Engineer: How does a small helical protein grip a surface where greasy and aromatic side chains lie among charged ones? The target is rubrerythrin from Bacillaceae.

Target sequence: MYYVNPNSYNQLYRVYEGTYKQVSQAILEAIKGEAAAINFYSRLVKEAPNAKHKKDIAHALEDEKVHLQQFIQLFTTLTGKQPTYQVMQTQYSSYKEGLERAYEDELEAYEDYRNAYLLTQNLAVRDVFFRAMTDEIEHAIRFGFLRSSLS

Starting binder, 73 residues: MTESEKQLSIATELFADMLRPLGVSPDEVEELAREFAREAKRRLDATDEDPDDEDVAVRIFKAVLIEILARVR

Analyst: It has to cover nonpolar patches while accommodating the charges, here mainly with helices 1 and 3. Every structure and outcome we discuss is computed, not measured. Each mutant is compared with the reference, the best design so far, and substitutions are always in the binder.

Engineer: Take Ile10 to Ser with Asp55 to Trp. Ile10 rests on the target's Gly144, Phe145 and Ser148, and Asp55 pairs with its Lys55 and Arg142. Does this favour binding?

Analyst: It strongly disfavours predicted binding. Ser10 keeps only target Phe145, and Trp55 leans on Arg142 without salt bridges. Lost packing or lost charge pairing could be responsible.

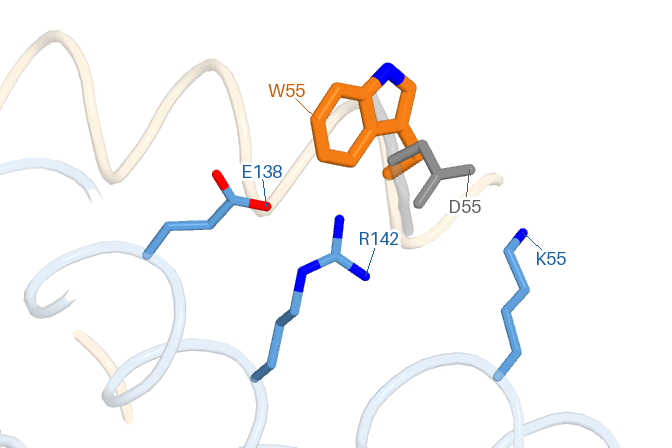
Asp55 to Trp near target Lys55, Glu138 and Arg142, with the old side chain gray, the new orange and target residues blue. Each close-up shows one of several predicted models, with close polar atoms joined by dashes; a bond that most other predictions lack is treated as absent in the text.

Engineer: Does binding rise with Ala11 to Leu, Met18 to Leu, Leu22 to Phe and Phe61 to Leu? On the target, Ala11 grazes Phe145, Met18 meets Tyr110 and Ile137, Leu22 meets Arg114, and Phe61 covers Ile141 and Phe145.

Analyst: No, it falls sharply in the prediction. Leu11 and Phe22 add contacts, Leu18 trades target Ile137 for Leu107, and Leu61 loses Ile141. The new shapes may fit poorly, but none can be singled out.

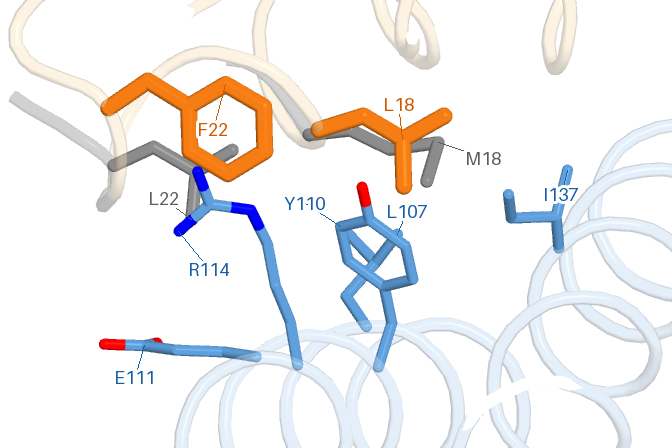
Met18 to Leu and Leu22 to Phe near target Leu107, Tyr110 and Arg114.

Engineer: Leu69 lies against target Tyr110. How does Leu69 to Ala change binding?

Analyst: It badly erodes modelled binding. Alanine hardly reaches the ring, and binder Ile10 and Leu14 lose contacts too, suggesting that this leucine helps seat the whole interface.

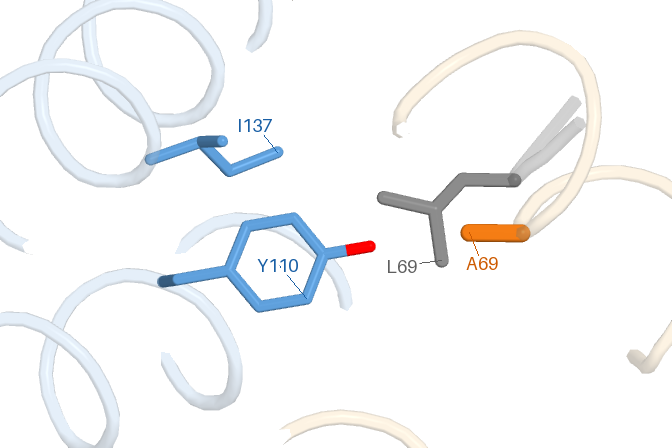
Leu69 to Ala near target Tyr110 and Ile137.

Engineer: What is expected from Ile10 to Glu alone, at the target's Gly144, Phe145 and Ser148?

Analyst: Much diminished binding is expected. Glu10 keeps Phe145 and hydrogen-bonds to Ser148, but leaves Gly144. Given the serine mutant too, this spot seems to prefer nonpolar bulk.

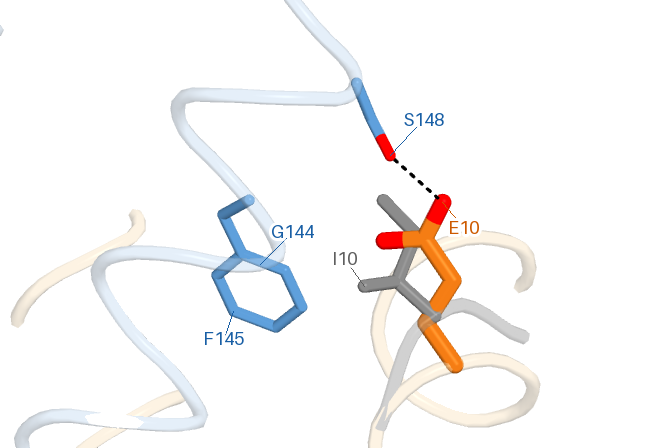
Ile10 to Glu near target Gly144, Phe145 and Ser148.

Engineer: Consider Met18 to Ile with Val58 to Ile. Met18 touches target Tyr110 and Ile137; Val58 touches Glu138, Arg142 and Phe145.

Analyst: The pair favours predicted binding and becomes the reference. Ile18 sits on target Leu107 and Tyr110, while Ile58 additionally reaches Ile141. Better nonpolar filling may outweigh the salt bridges lost from binder Glu54 to Arg142 and Asp55 to Lys55, though credit cannot be divided.

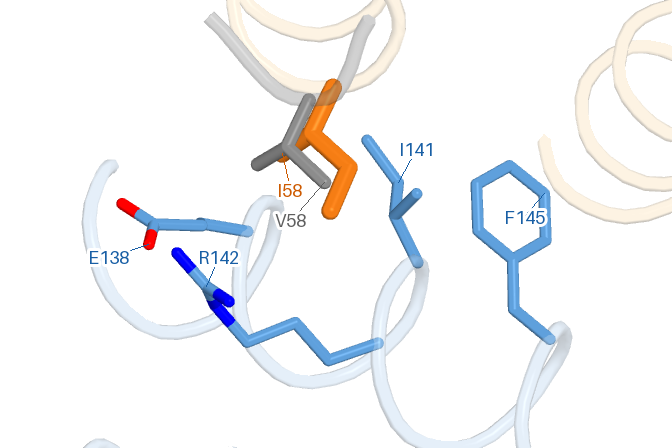
Val58 to Ile near target Glu138, Ile141, Arg142 and Phe145.

Engineer: Does binding rise with Leu22 to Ala, Lys62 to Arg, Ile66 to Val and Arg73 to Leu? Leu22 touches target Arg114, with binder Arg73's like charge nearby. Lys62 pairs with target Asp135 and Glu138, and Ile66 meets Thr134.

Analyst: No, it is predicted to fall. Arg62 preserves the salt bridges, Val66 keeps Thr134, and Leu73 contacts Arg114. However, Ala22 scarcely reaches Arg114, and binder Val72 loses its backbone hydrogen bond there, which may explain the decline.

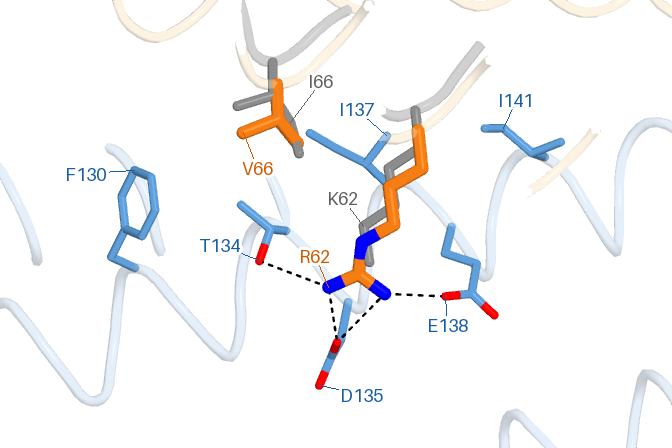
Lys62 to Arg and Ile66 to Val near target Thr134, Asp135 and Glu138.

Engineer: What about Glu54 to Trp with Lys62 to Gln? Glu54 pairs with target Lys52, near Asp56 and Phe145, and Lys62 with Asp135 and Glu138.

Analyst: They severely erode computed binding. Trp54 hydrogen-bonds to Asp56 and Gln62 to the target's Thr134 backbone, but both give up salt bridges. Neutral partners may compensate poorly.

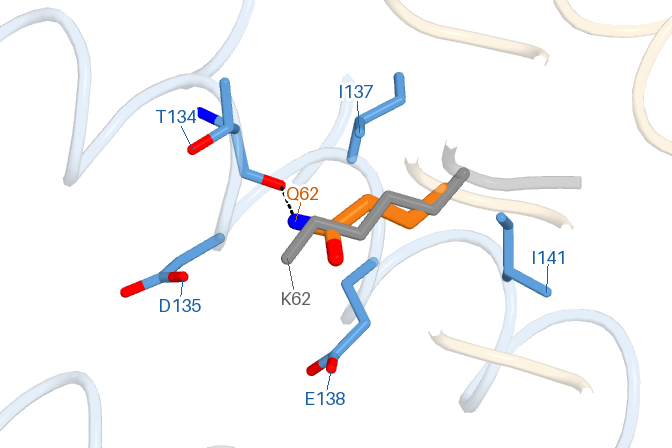
Lys62 to Gln near target Thr134, Asp135 and Glu138.

Engineer: Leu14 nestles among target Tyr103, Ala140 and Ile141. What is expected from Leu14 to Val?

Analyst: Improved binding is predicted, making this the reference. Val14 keeps those partners, binder Asp17 and Leu22 gain packing on target Tyr103 and Tyr110 respectively, and Asp55 regains target Lys55. The smaller side chain may let the helix settle better.

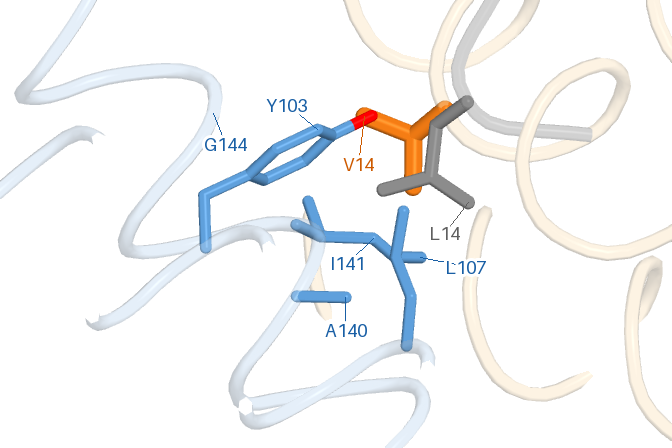
Leu14 to Val near target Tyr103, Ala140 and Ile141.

Engineer: Do Glu13 to Asp and Glu54 to Pro favour binding? Glu13 skims target Tyr103; Glu54 pairs with Lys52 and touches Phe145.

Analyst: They neither favour nor disfavour predicted binding, so the reference stays. Asp13 remains marginal, and Pro54 only brushes its neighbours. The Lys52 bridge looks dispensable, perhaps because repulsion from target Asp56 goes too.

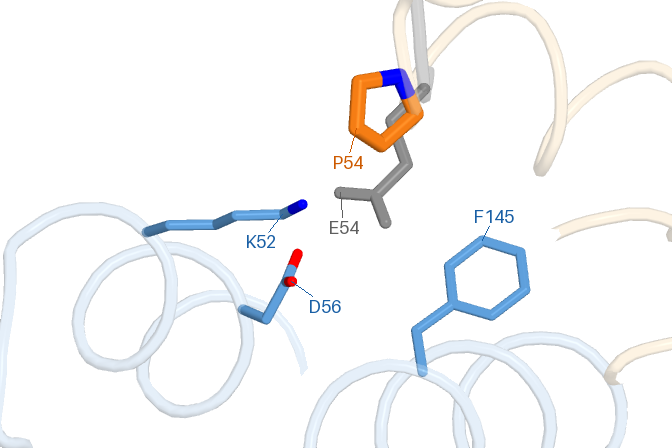
Glu54 to Pro near target Lys52, Asp56 and Phe145.

Engineer: Does binding rise with Asp17 to Tyr, Pro21 to Lys, Glu54 to Val and Lys62 to Tyr? Asp17 hydrogen-bonds to target Tyr103, Pro21 grazes Glu111, and the others hold their salt bridges.

Analyst: No, predicted binding falls steeply. No reliable bound arrangement emerges, so there are no contacts to explain it.

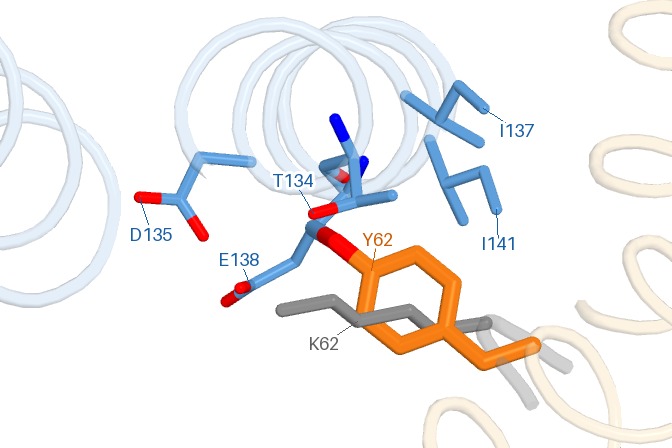
Lys62 to Tyr near target Thr134, Asp135 and Glu138.

Engineer: How do Glu54 to Phe and Phe61 to Ala change things? Both old residues touch target Phe145; Glu54 also pairs with Lys52, and Phe61 covers Ile141.

Analyst: They greatly erode modelled binding. Phe54 keeps Phe145, but Ala61 and binder Ile58 both lose it. Since the proline mutant is tolerated, I suspect the missing ring at 61.

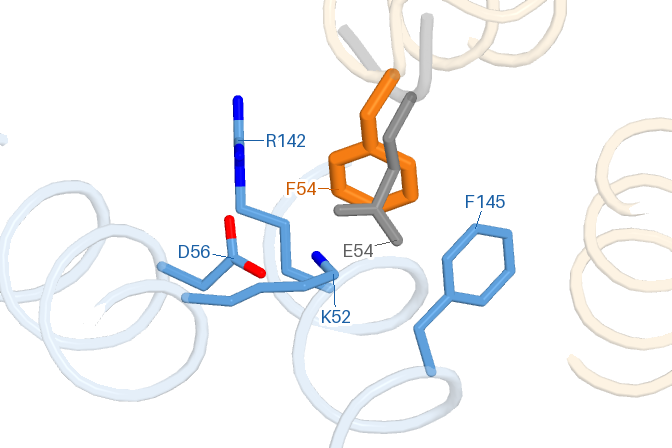
Glu54 to Phe near target Lys52, Asp56 and Phe145.

Engineer: And Phe61 to Val with Val72 to Tyr? Phe61 spans target Ile141 and Phe145, while Val72's backbone bonds to Arg114.

Analyst: The predicted binding is far weaker. Tyr72 retains that bond, but Val61 leaves Phe145 and hardly meets Ile141. This again suggests that 61 needs bulk, although it never changes alone.

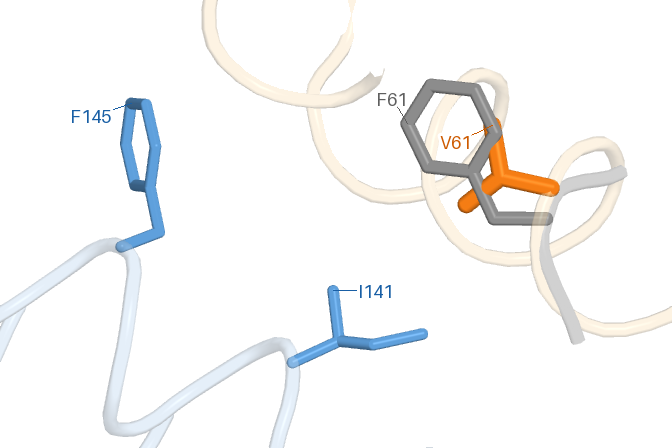
Phe61 to Val near target Ile141 and Phe145.

Engineer: Consider Ala11 to Val, Asp17 to Glu, Glu54 to Leu and Asp55 to Asn. On the target, Ala11 skims Phe145, Asp17 bonds to Tyr103, Glu54 pairs with Lys52, and Asp55 with Lys55 and Arg142.

Analyst: They strongly disfavour predicted binding. Val11 gains packing on target Ile141 and Phe145, but the hydrogen bond and salt bridges vanish, and binder Phe61 loses Ile141. Polar losses and crowding are both plausible causes.

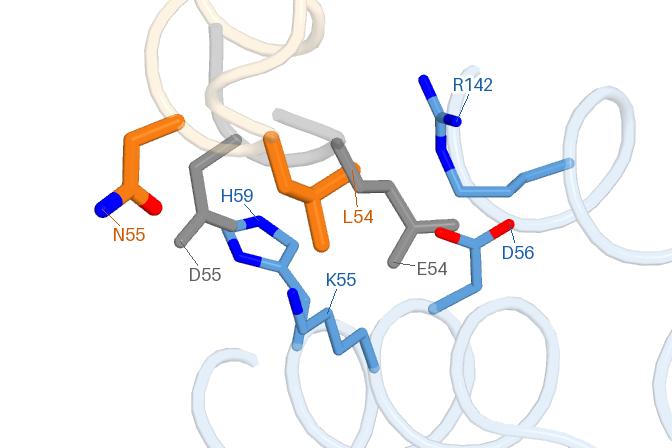
Glu54 to Leu and Asp55 to Asn near target Lys55, Asp56 and Arg142, with the old binder laid onto the new pose.

Engineer: Does binding rise with Lys6 to Arg, Gln7 to Tyr, Pro21 to Arg and Leu65 to Ala? Lys6 has no stable partner, Gln7 touches target Phe145, Pro21 grazes Glu111, and Leu65 covers Ile137 and Ile141.

Analyst: Yes, it is predicted to rise, and this becomes the reference. Arg21 forms salt bridges with target Glu104, Glu108 and Glu111. Tyr7 keeps Phe145, while Arg6 and Ala65 make only glancing contact. Matching that acidic patch is the likeliest reason, though arginine is not tested alone.

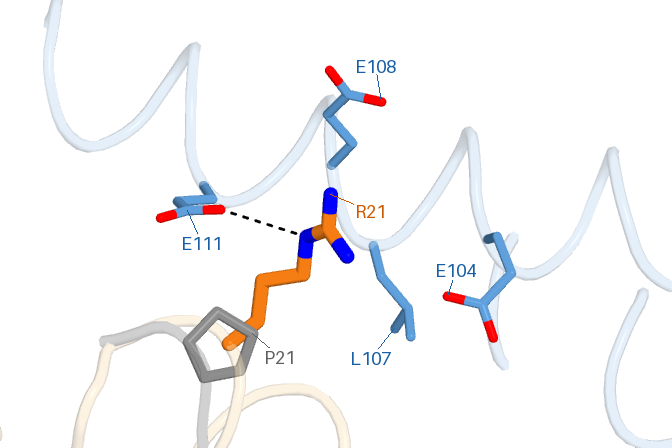
Pro21 to Arg near target Glu104, Leu107, Glu108 and Glu111.

Engineer: How do Leu22 to Ile and Asp55 to Glu change binding? Leu22 now touches target Tyr110, Glu111 and Arg114; Asp55 pairs with Lys55 and Arg142.

Analyst: They leave computed binding about as is, and are not kept. Ile22 holds the same partners. Glu55 keeps Arg142 but loses Lys55 and approaches target Asp56. Similar chemistry apparently suffices.

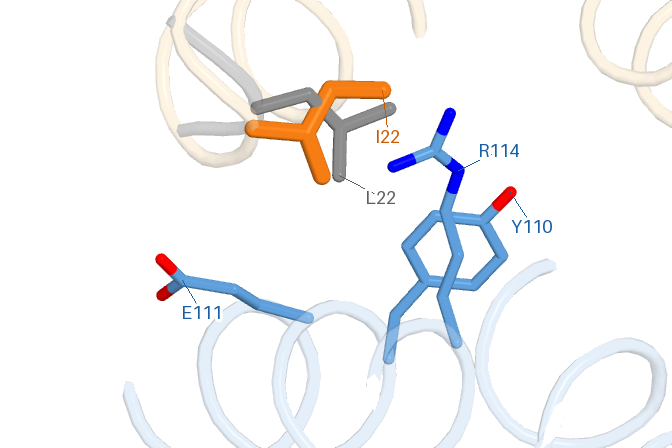
Leu22 to Ile near target Tyr110, Glu111 and Arg114.

Engineer: What is expected from Glu13 to Asn, where the glutamate only skims target Tyr103?

Analyst: Binding is expected to be about unchanged, so the reference stands. Asn13 is just as peripheral, suggesting that charge matters little here.

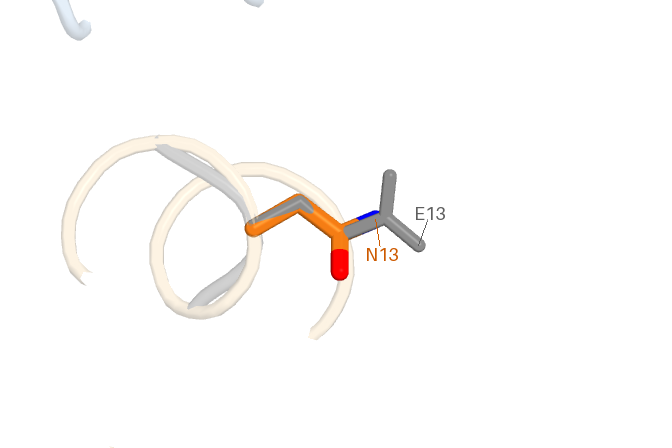
Glu13 to Asn, with no target residue close enough to draw.

Engineer: Which design is best overall?

Analyst: The current reference, predicted to bind far better than the start. It carries Lys6 to Arg, Gln7 to Tyr, Leu14 to Val, Met18 to Ile, Pro21 to Arg, Val58 to Ile and Leu65 to Ala.

Final sequence: MTESERYLSIATEVFADILRRLGVSPDEVEELAREFAREAKRRLDATDEDPDDEDVAIRIFKAVAIEILARVR

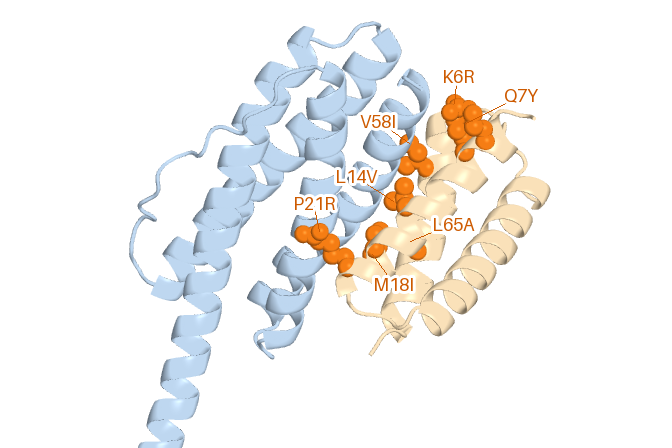
The final complex, target pale blue and binder pale orange, with side chains that differ from the start as orange spheres.

Engineer: So what does this target want?

Analyst: The predictions favour nonpolar side chains of fitted size. Single substitutions support binder Ile10 by target Gly144 and Phe145, compact Val14 by Ala140, and Leu69 on Tyr110. Combined ones suggest Ile18, Ile58, a ring at 61, and leucine or isoleucine at 22.

Around these, they favour binder Arg21 and Lys62 facing the target's acidic patches, an acid at 55 facing Arg142, and Asp17 bonding to Tyr103. Binder position 13 is permissive, and 54 can spare its salt bridge. Avoid polar residues at 10, shrinking 61 or 69, and probably neutralising 55 or 62.